Redesigning a three-helix minibinder against a CENP-V/GFA domain protein

The target is a CENP-V/GFA domain-containing protein from Pseudomonadota, and the binder is an 89-residue minibinder.

Target sequence: MEAFGNELAGGCHCGNIRYRLQTGKSPAELPLRSCRCSFCRRIGARYTADPEGALRIGIADPAAVSRYRFASGVVDFLVCRRCGGMPAALTGIDGRTFGIVNANTLQTPLEGDAPVVDFSAETPEAGRERRRRTWIGRVTLPEGMEAPG
Starting design: MKKEMEKYAKLFMEKYGDLMDTAMASAKARGKSAKKVLSLSDIFAMRAEDFVFQEASQYSRKEMKKIYNYILDKILERILDYIKKEYLN

Predicted complex (target, then binder):
């Protein structure tokens, strides 16, 4: 009995950036982790994804969204300039868009530990393969939004 | 049920009205057509659905749908009012 109720909604505080994560996993089954990098640590993000799931992103005012990149620039962090929230991040691999969700922005918070992981020693290739394997592989972007590189 | 529908529409507009107005003004400033501005109704319909499931879950599914549809009417009314004032007048 897998109902459409397997869709998790969330977004930034003001609602400018919102998403729905379609997943066959219950909230308790979703993985949860924190990233040690200086950006993620400063914003307090806890990440979740389902590689077999789907992520649909909707934006009310795209002019108030920053696509923040740093270091290698392979990940686009979606930052709302209205309220400061960072609900999701995107990357492009072989012409496909992958996504990851900041679980702190889910309407129903995920409970549990979010172990800190450190990816600083990864080669670019290892990082790409990790994201291909672990991030959400079916992402629908708002009309007119450029796919990540 | 009328009182409840009006209550939740007021609460929805307290939460999202400023974002709606800002999004419409931003679209106009970026040269988007009235049709594009009207399409914001689809975006805010999603917000209304999430809002009703989060805030009105004590009601039956049928009652939640009535509240949702009333909010949709108010969303459309606000967007059409904006279009009338800014595109047609």
């Amino acid at each position: 009995m897998e109902a459409f109720g397997n869709e998790l909604a969330g977004g930034c505080h003001c609602g400018n950036i919102r998403y729905r994560l379609q997943t066959g996993k219950s909230p308790a089954e979703l993985p949860l982790r924190s990233c040690r990098c200086s950006f993620c640590r400063r914003i307090g993000a806890r990440y979740t994804a389902d590689p077999e799931g789907a992520l649909r992103i909707g934006i009310a005012d795209p002019a108030a969204v920053s696509r923040y990149r740093f270091a290698s620039g392979v990940v686009d962090f979606l930052v709302c300039r209205r309220c400061g929230g960072m609900p999701a991040a995107l990357t492009g691999i072989d012409g496909r868009t992958f996504g990851i969700v900041n679980a702190n922005t889910l309407q129903t918070p995920l409970e549990g530990d979010a172990p800190v992981v450190d990816f600083s020693a990864e080669t670019p290739e290892a990082g790409r393969e990790r994201r291909r394997r672990t991030w959400i592989g079916r992402v629908t972007l708002p009309e007119g939004m450029e796919a990540p590189g | 049920m009328k009182k409840e529908m009006e209550k939740y529409a007021k609460l929805f507009m307290e939460k999202y009205g400023d974002l709606m107005d800002t999004a419409m003004a931003s679209a106009k400033a970026r040269g988007k057509s009235a049709k594009k501005v009207l399409s914001l109704s689809d975006i805010f319909a999603m917000r209304a659905e999430d809002f009703v499931f989060q805030e009105a879950s004590q009601y039956s599914r049928k009652e939640m749908k009535k509240i949702y549809n009333y909010i949709l009417d108010k969303i459309l009314e606000r967007i059409l009012d904006y279009i009338k004032k800014e595109y047609l007048n």

The structures are model-generated and the binding effects are predictions from scoring those interfaces; nothing here has been measured.

The site on the target mixes several surfaces. R18, R20, R56 and R82 bring positive charge. G15, G58, A60 and P62 offer small, mostly nonpolar surface, with N16 and D61 as polar neighbors. A3 and F4 form a greasy patch in a loop near the N-terminus, and Q107 and E143 lie further out. In the starting design, helix 1 of the binder places L19 against G15, N16, A60 and R82, while helix 2 runs past A60 and the arginines. There the binder's D50 forms salt bridges with R18 and R20, and its E49 forms one with R20. Each step below is compared with the template, meaning the best design so far.

The first step combines three replacements: L19Q and R30F on helix 1, and F44L on helix 2. In the template, L19 packs against the target's G15, N16, A60 and R82, R30 lies on P62, and F44 covers A60. Against the template, the trio likely loses on binding, by a wide margin. The model finds no dependable placement for it, so new contacts cannot be read. Putting a polar amide where leucine met a largely nonpolar pocket may contribute, but the three changes cannot be separated. The template stays as it was.

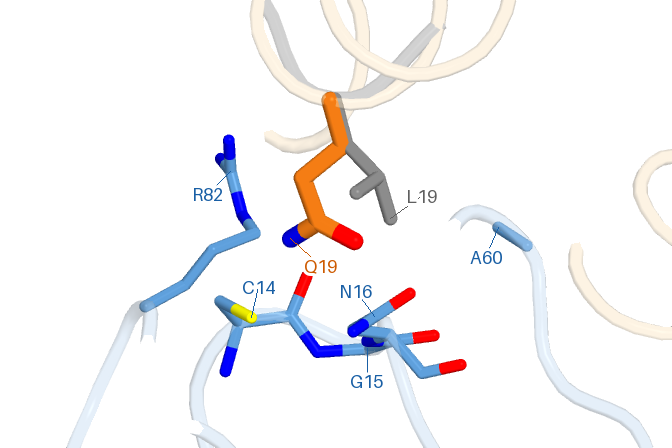
L19Q laid onto the earlier design's pose, with the old side chain gray, the new one orange and target residues C14, G15, N16, A60 and R82 blue. Throughout, dashed lines are the polar contacts of just the one model drawn; some don't hold up in repeat predictions, and the text doesn't count them.

The second step is R47N, in the middle of helix 2. R47 hydrogen-bonds to the backbone of the target's G15, N16 and G58, but also sits close to R18, another positive charge. The thing to know about R47N is that it is predicted to strengthen the interaction with the target. N47 keeps the bond to the G15 backbone and still packs on R18, while M46 gains contact with R18 and Y19. Relief of the repulsion between two arginines is the likely reason. N47 joins the template.

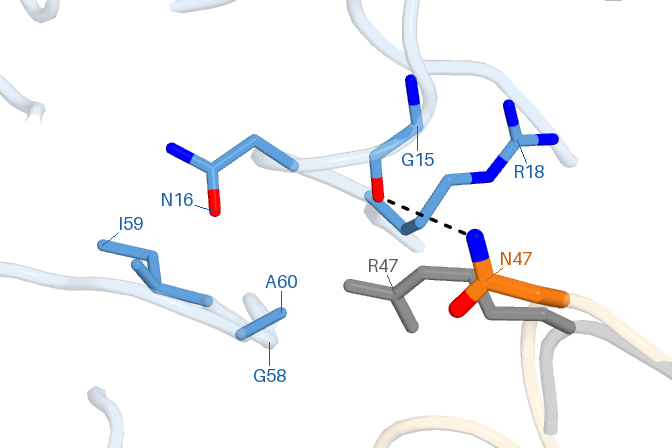
R47N beside target residues G15, N16, R18, G58, I59 and A60.

Next comes D50Y, further along helix 2. D50 forms salt bridges with the target's R18 and R20, touches Q107, and bonds to Q107 through its own backbone. D50Y is predicted to leave binding to the target about unchanged. Y50 gives up both salt bridges but keeps the packing on R18 and Q107 and the backbone bond. Y16 and N47 now hydrogen-bond to R18, which perhaps offsets the lost charge pairing. The template keeps D50.

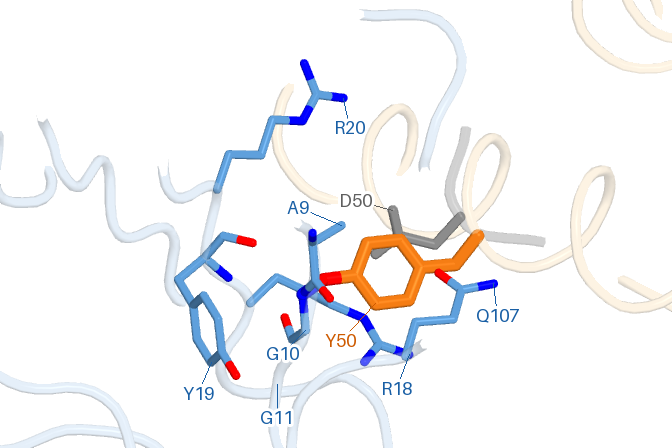
D50Y near target residues A9, G10, G11, R18, Y19, R20 and Q107.

The fourth step is K65E on helix 3, where K65 rests against the target's F4. K65E: about the same binding, by prediction. E65 still packs on F4, although the binder's E49 loses its own packing there. F4 carries no charge, so reversing the sign of a neighboring side chain probably matters little. K65 remains.

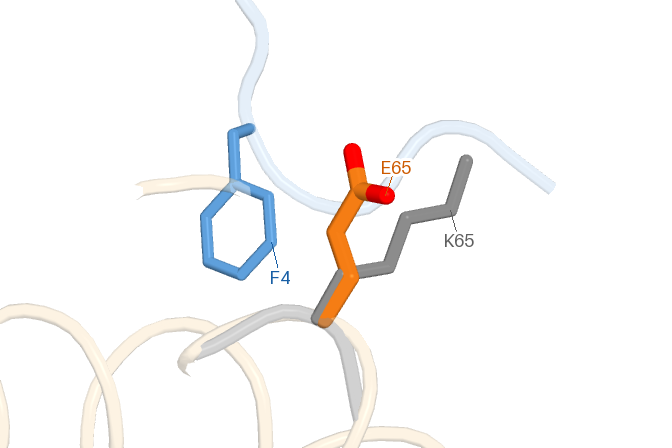
K65E at target residue F4.

Y68I, also on helix 3, follows. Y68 packs on the target's A3 and F4. Against the template, Y68I likely loses on binding. I68 has no lasting contact with the target, and E49 again loses its packing on F4. The smaller, non-aromatic side chain probably covers the greasy patch less well. Y68 is retained.

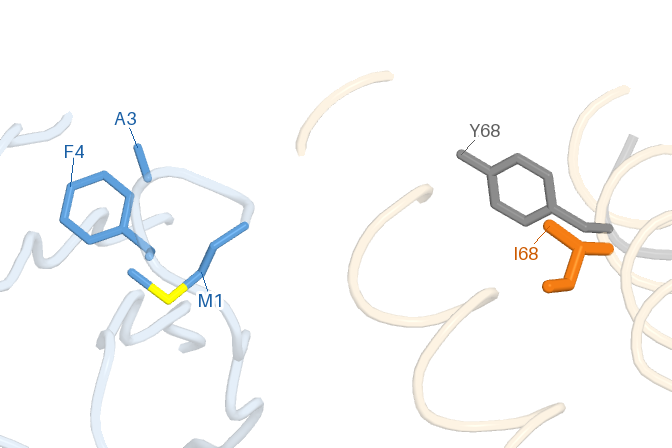
Y68I beside target residues M1, A3 and F4.

The sixth step makes three replacements on helix 2: I43V, F53K and Q54E. I43 packs on the target's G58, I59 and A60, F53 lies on F4, and Q54 only grazes Q107. The thing to know about this trio is that it is predicted to strengthen the interaction with the target. V43 keeps I59 and A60 but loses G58, K53 still packs on F4, and E54 is as marginal as Q54 was. These contacts do not explain the gain, nor show which change provides it. All three are carried forward.

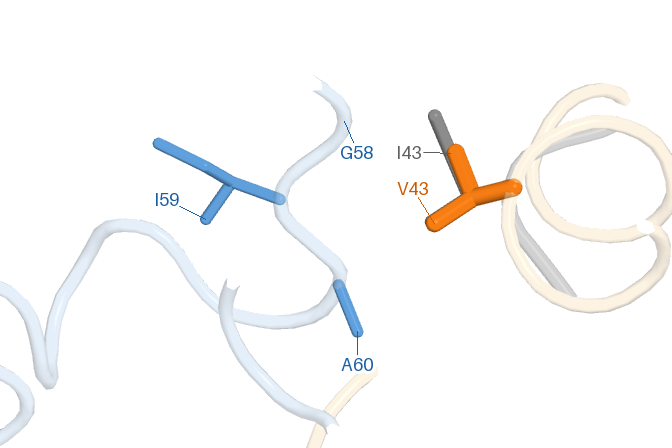
I43V beside target residues G58, I59 and A60.

The seventh step pairs F44Y with V52P, both on helix 2. F44 packs on the target's A60 and V52 on F4. Together, F44Y and V52P are predicted to weaken binding to the target severely. Y44 still covers A60, but P52 loses F4, and E49 loses its packing on A3 and F4 and its hydrogen bond to the F4 backbone. Proline fits poorly inside a helix, so V52P is the likelier culprit, though the pair is not separated. Neither change is kept.

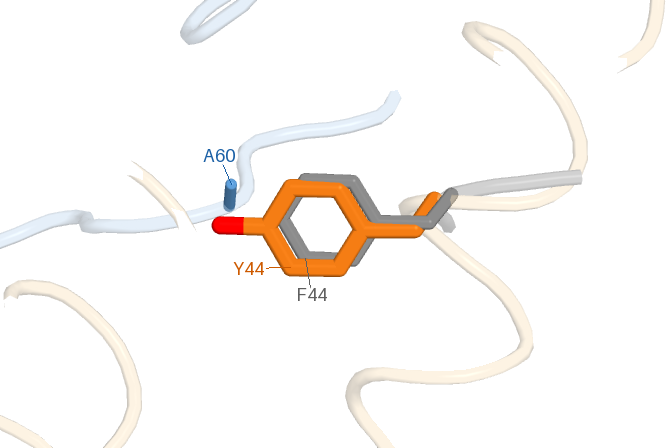
F44Y at target residue A60.

L19E and N47D come next, on helices 1 and 2. L19 still fills the space by G15, N16, A60 and R82, and N47 bonds to the G15 backbone and packs on R18. L19E with N47D: a much worse binder, by prediction. No reliable pose emerges, so the new contacts are unknown. Placing a charge where leucine packs is a plausible cause, but N47D's share is unclear. The template is unchanged.

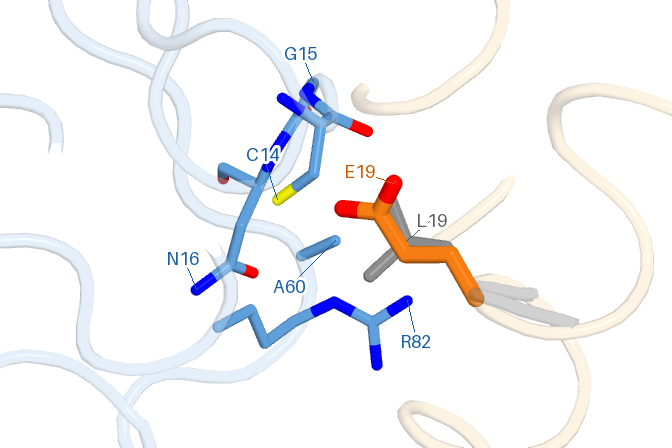
L19E laid onto the earlier design's pose, near target residues C14, G15, N16, A60 and R82.

The ninth step joins L19F and R30F on helix 1 with K53R on helix 2. L19 has the contacts just described, R30 packs on the target's P62, and K53 on F4. Against the template, this trio likely ties on binding. F19 keeps all four of leucine's contacts, F30 moves to A63, and R53 adds a hydrogen bond to the G5 backbone. In exchange, D18 loses its salt bridge with R82 and F44 its packing on A60. Gains and losses may simply cancel. The template does not move.

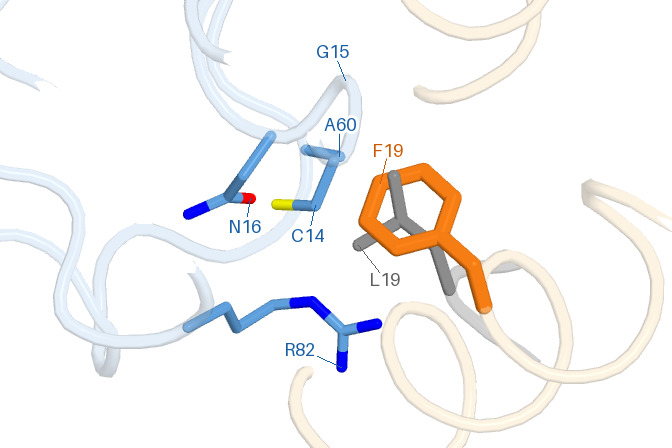
L19F beside target residues C14, G15, N16, A60 and R82.

E49D on helix 2 is a single replacement. E49 packs on the target's A3 and F4, hydrogen-bonds to the F4 backbone and forms a salt bridge with R20. The thing to know about E49D is that it is predicted to weaken the interaction with the target greatly. D49 keeps only the salt bridge, and V52, K53 and R61 also lose contacts with F4. The charge is the same, so the shorter side chain is the probable problem. E49 stays.

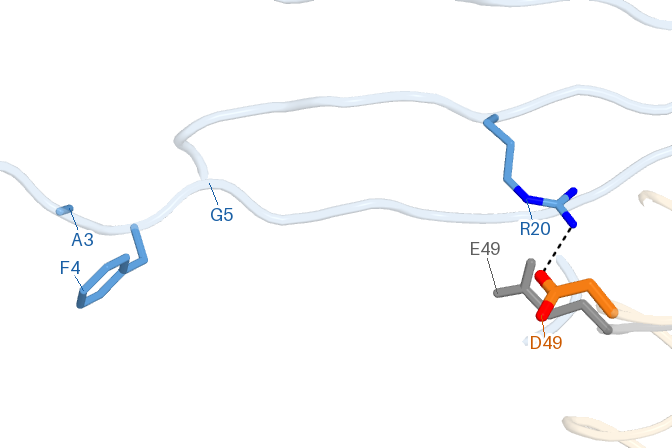
E49D near target residues A3, F4, G5 and R20.

The next step pairs N47Q on helix 2 with R61K on helix 3. N47 bonds to the G15 backbone and packs on R18, while R61 packs on F4 and bonds to its backbone. Together, N47Q and R61K are predicted to weaken binding to the target by a large margin. Q47 now hydrogen-bonds to R18 instead of G15, and K61 has no firm contact. Lost contacts at both ends of the interface may add up, but neither change can be blamed alone. The template keeps N47 and R61.

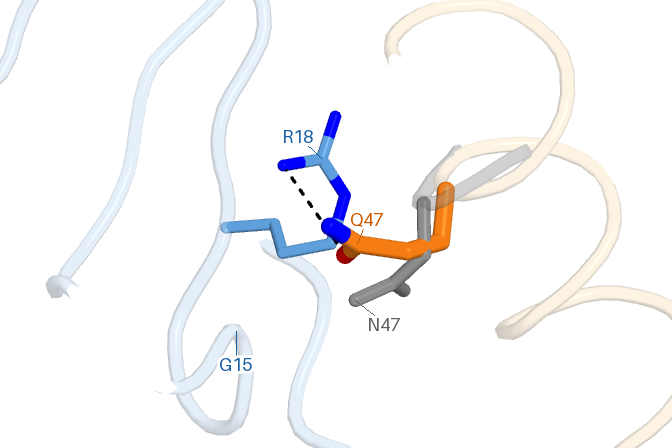
N47Q beside target residues G15 and R18.

K53Y returns to helix 2, where K53 packs on the target's F4. K53Y: a worse binder, by prediction. Y53 also packs on F4, and the only listed loss is K65's contact with the same residue. That is a thin explanation, and the contacts leave the result largely open. K53 stays.

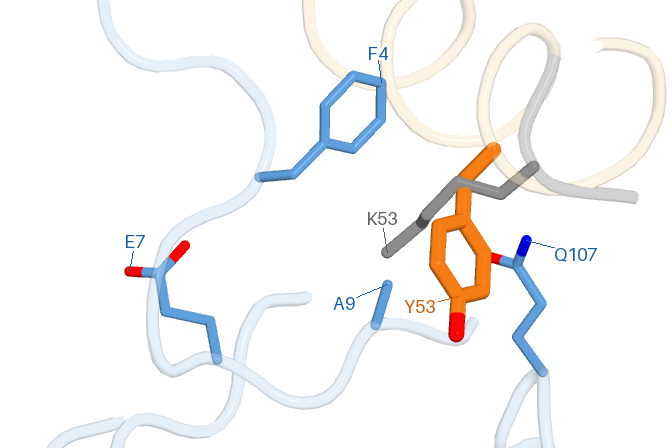
K53Y near target residues F4, E7, A9 and Q107.

F44R changes the helix 2 residue that packs on the target's A60. Against the template, F44R likely loses on binding, and heavily. R44 finds no stable contact, and R30 and L40 lose theirs with P62 and A60, despite small gains by V43, M46 and N47. A charged side chain is probably a poor substitute for an aromatic one against alanine. F44 remains.

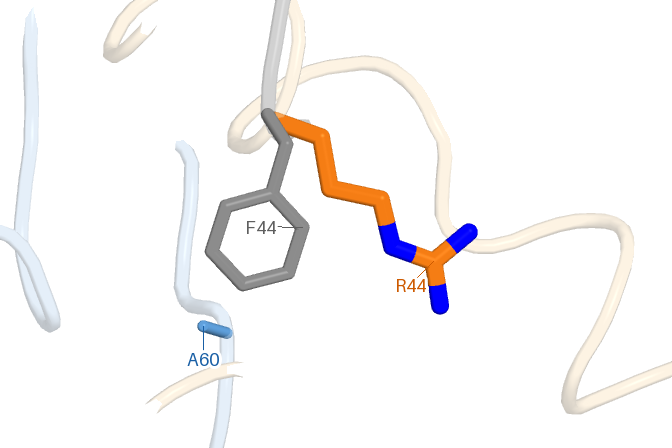
F44R at target residue A60.

The following step combines A23K on helix 1 with Y68L on helix 3. A23 packs on the target's A60 and D61, and Y68 on A3 and F4. The thing to know about this pair is that it is predicted to weaken the interaction with the target greatly. There is no trustworthy pose to inspect. Y68L again removes an aromatic ring, as Y68I does, while the long lysine may crowd the space that alanine leaves free. Their shares are unknown, and the template stands.

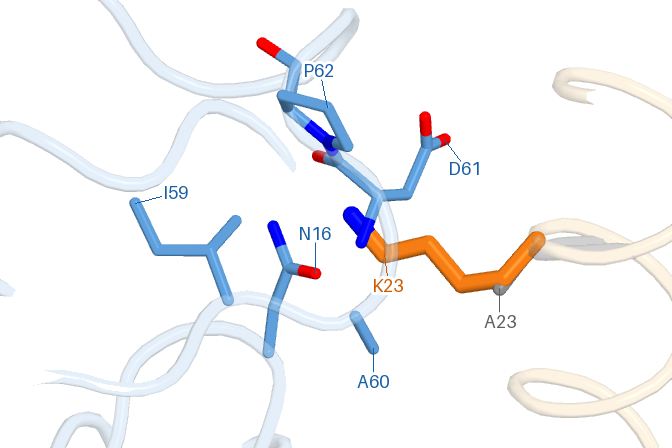
A23K laid onto the earlier design's pose, near target residues N16, I59, A60, D61 and P62.

L19I on helix 1 is then tried together with E49D on helix 2. L19 touches G15, N16, A60 and R82, and E49 holds A3, F4 and R20. L19I with E49D is predicted to weaken binding to the target severely. I19 keeps N16 and R82 but loses G15 and A60, and D49 again keeps only R20. Since E49D alone is predicted to be about this harmful, the pair says little about isoleucine. Both original residues stay.

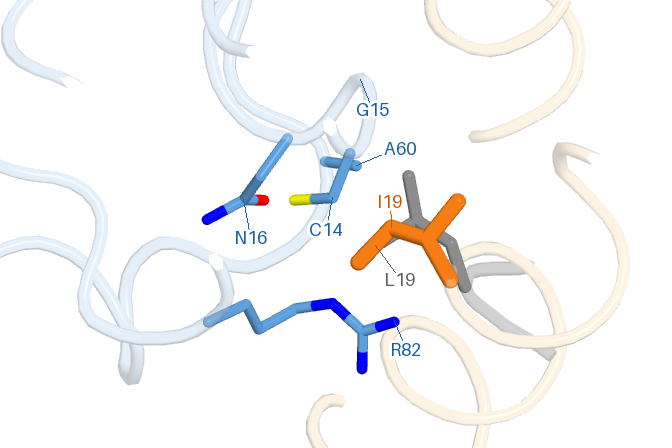
L19I beside target residues C14, G15, N16, A60 and R82.

D18E and L19A are neighbors on helix 1. D18 forms a salt bridge with the target's R82, next to the surface that L19 covers. D18E with L19A: a much worse binder, by prediction. E18 loses the salt bridge, A19 only grazes R82, and A23 and R30 lose contacts with D61 and P62. Alanine is probably too small to fill leucine's place, though D18E may also contribute. The template is unchanged.

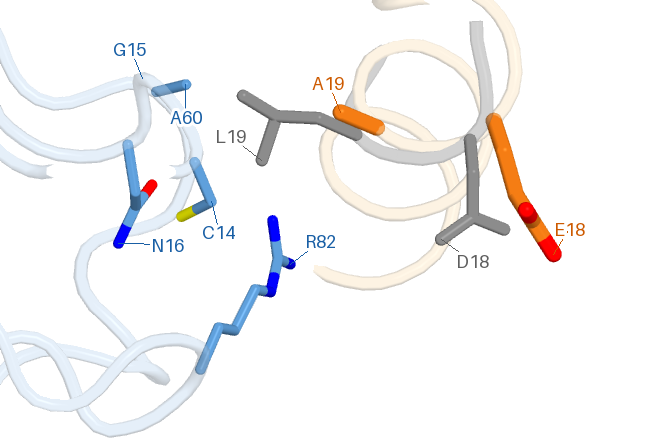
L19A and D18E near target residues C14, G15, N16, A60 and R82.

The next step pairs K15E on helix 1 with S41F on helix 2. Neither K15 nor S41 has a lasting contact with the target. Against the template, the pair likely wins on binding. E15 and F41 do not touch the target either, but V43 gains R18 and G58, and M46 gains R56 while losing Y19. The effect may be indirect, and the contacts do not show how or which change matters. Both are carried forward.

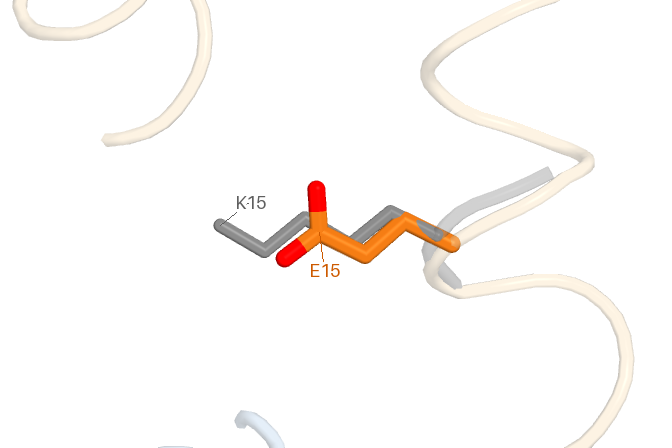
K15E, with no target residue close enough to be drawn.

Q58K lies in the loop between helices 2 and 3, where Q58 makes no firm contact with the target. The thing to know about Q58K is that it is predicted to leave the interaction with the target about as it was. K58 makes no contact either, which fits the result. Q58 stays.

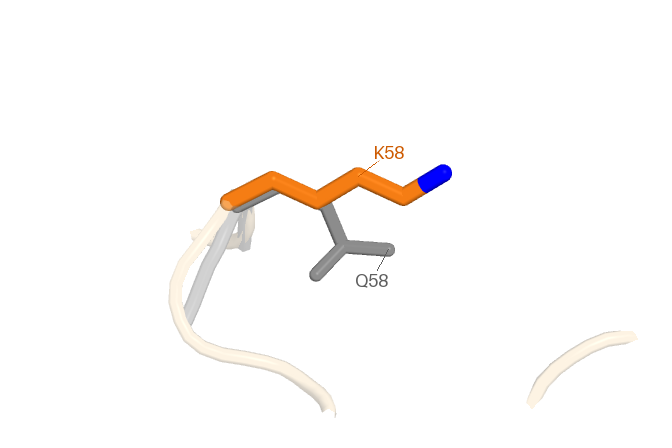
Q58K, with no target residue close enough to be drawn.

The last step combines E49V and V52A on helix 2 with K65R on helix 3. E49 reaches A3, F4 and R20, while V52 and K65 pack on F4. Together the three are predicted to weaken binding to the target greatly. V49 only grazes R20, and A52 and R65 lose F4. Valine cannot supply the negative charge that pairs with R20, a likely part of the loss, but the changes are not separated.

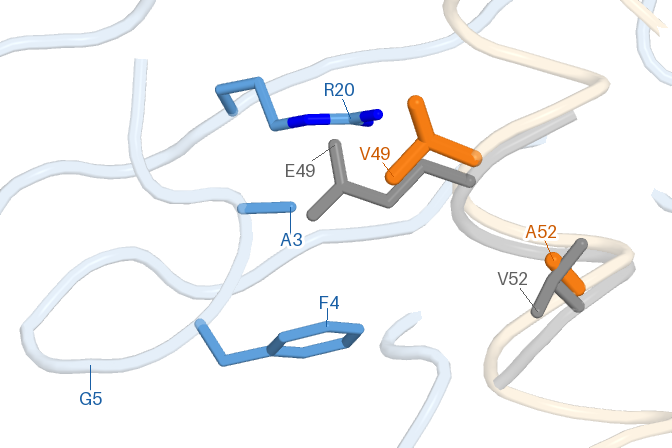
E49V and V52A near target residues A3, F4, G5 and R20.

The overall best is therefore the template that includes K15E and S41F. It also carries R47N, I43V, F53K and Q54E, and is predicted to bind far better than the starting design.

Final design: MKKEMEKYAKLFMEEYGDLMDTAMASAKARGKSAKKVLSLFDVFAMNAEDFVKEEASQYSRKEMKKIYNYILDKILERILDYIKKEYLN

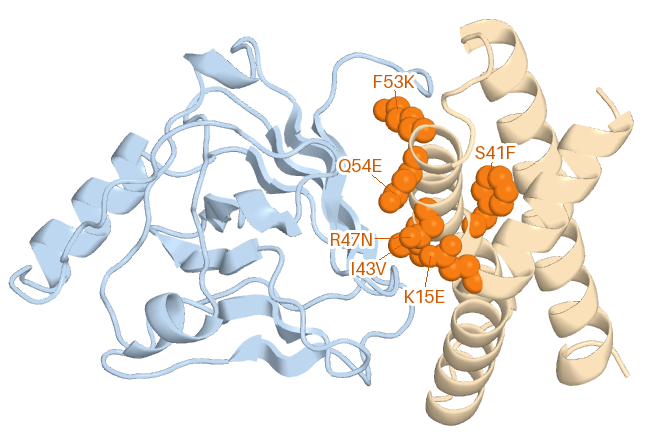
The whole final complex, target pale blue and binder pale orange, with side chains that differ from the start shown as orange spheres.

What the predictions favor is a binder that holds two areas at once. Around G15, A60 and R82, position 19 favors a sizeable nonpolar side chain: leucine works and phenylalanine is tolerated in combination, while glutamine, glutamate and alanine appear only in combinations that lose heavily. Position 44 favors an aromatic residue over A60, and arginine there is strongly disfavored. At position 47, beside R18, asparagine is preferred to arginine; aspartate and glutamine remain unresolved because each arrives with another change.

Around F4, glutamate at position 49 has the clearest support, since it combines reach to F4 with a negative charge for R20, and even aspartate is predicted to cost a great deal. Tyrosine at 68 is favored over isoleucine for covering A3 and F4. Lysine at 53 is preferred to tyrosine, for reasons the contacts leave unclear. Position 65 tolerates either charge, and position 50 accepts tyrosine in place of aspartate, so these are reasonable places for variation. Proline at 52 is best avoided, with the caution that it was tried only alongside F44Y. Finally, the gain from K15E with S41F suggests that positions away from the target deserve attention too, even when their contribution cannot be read from contacts.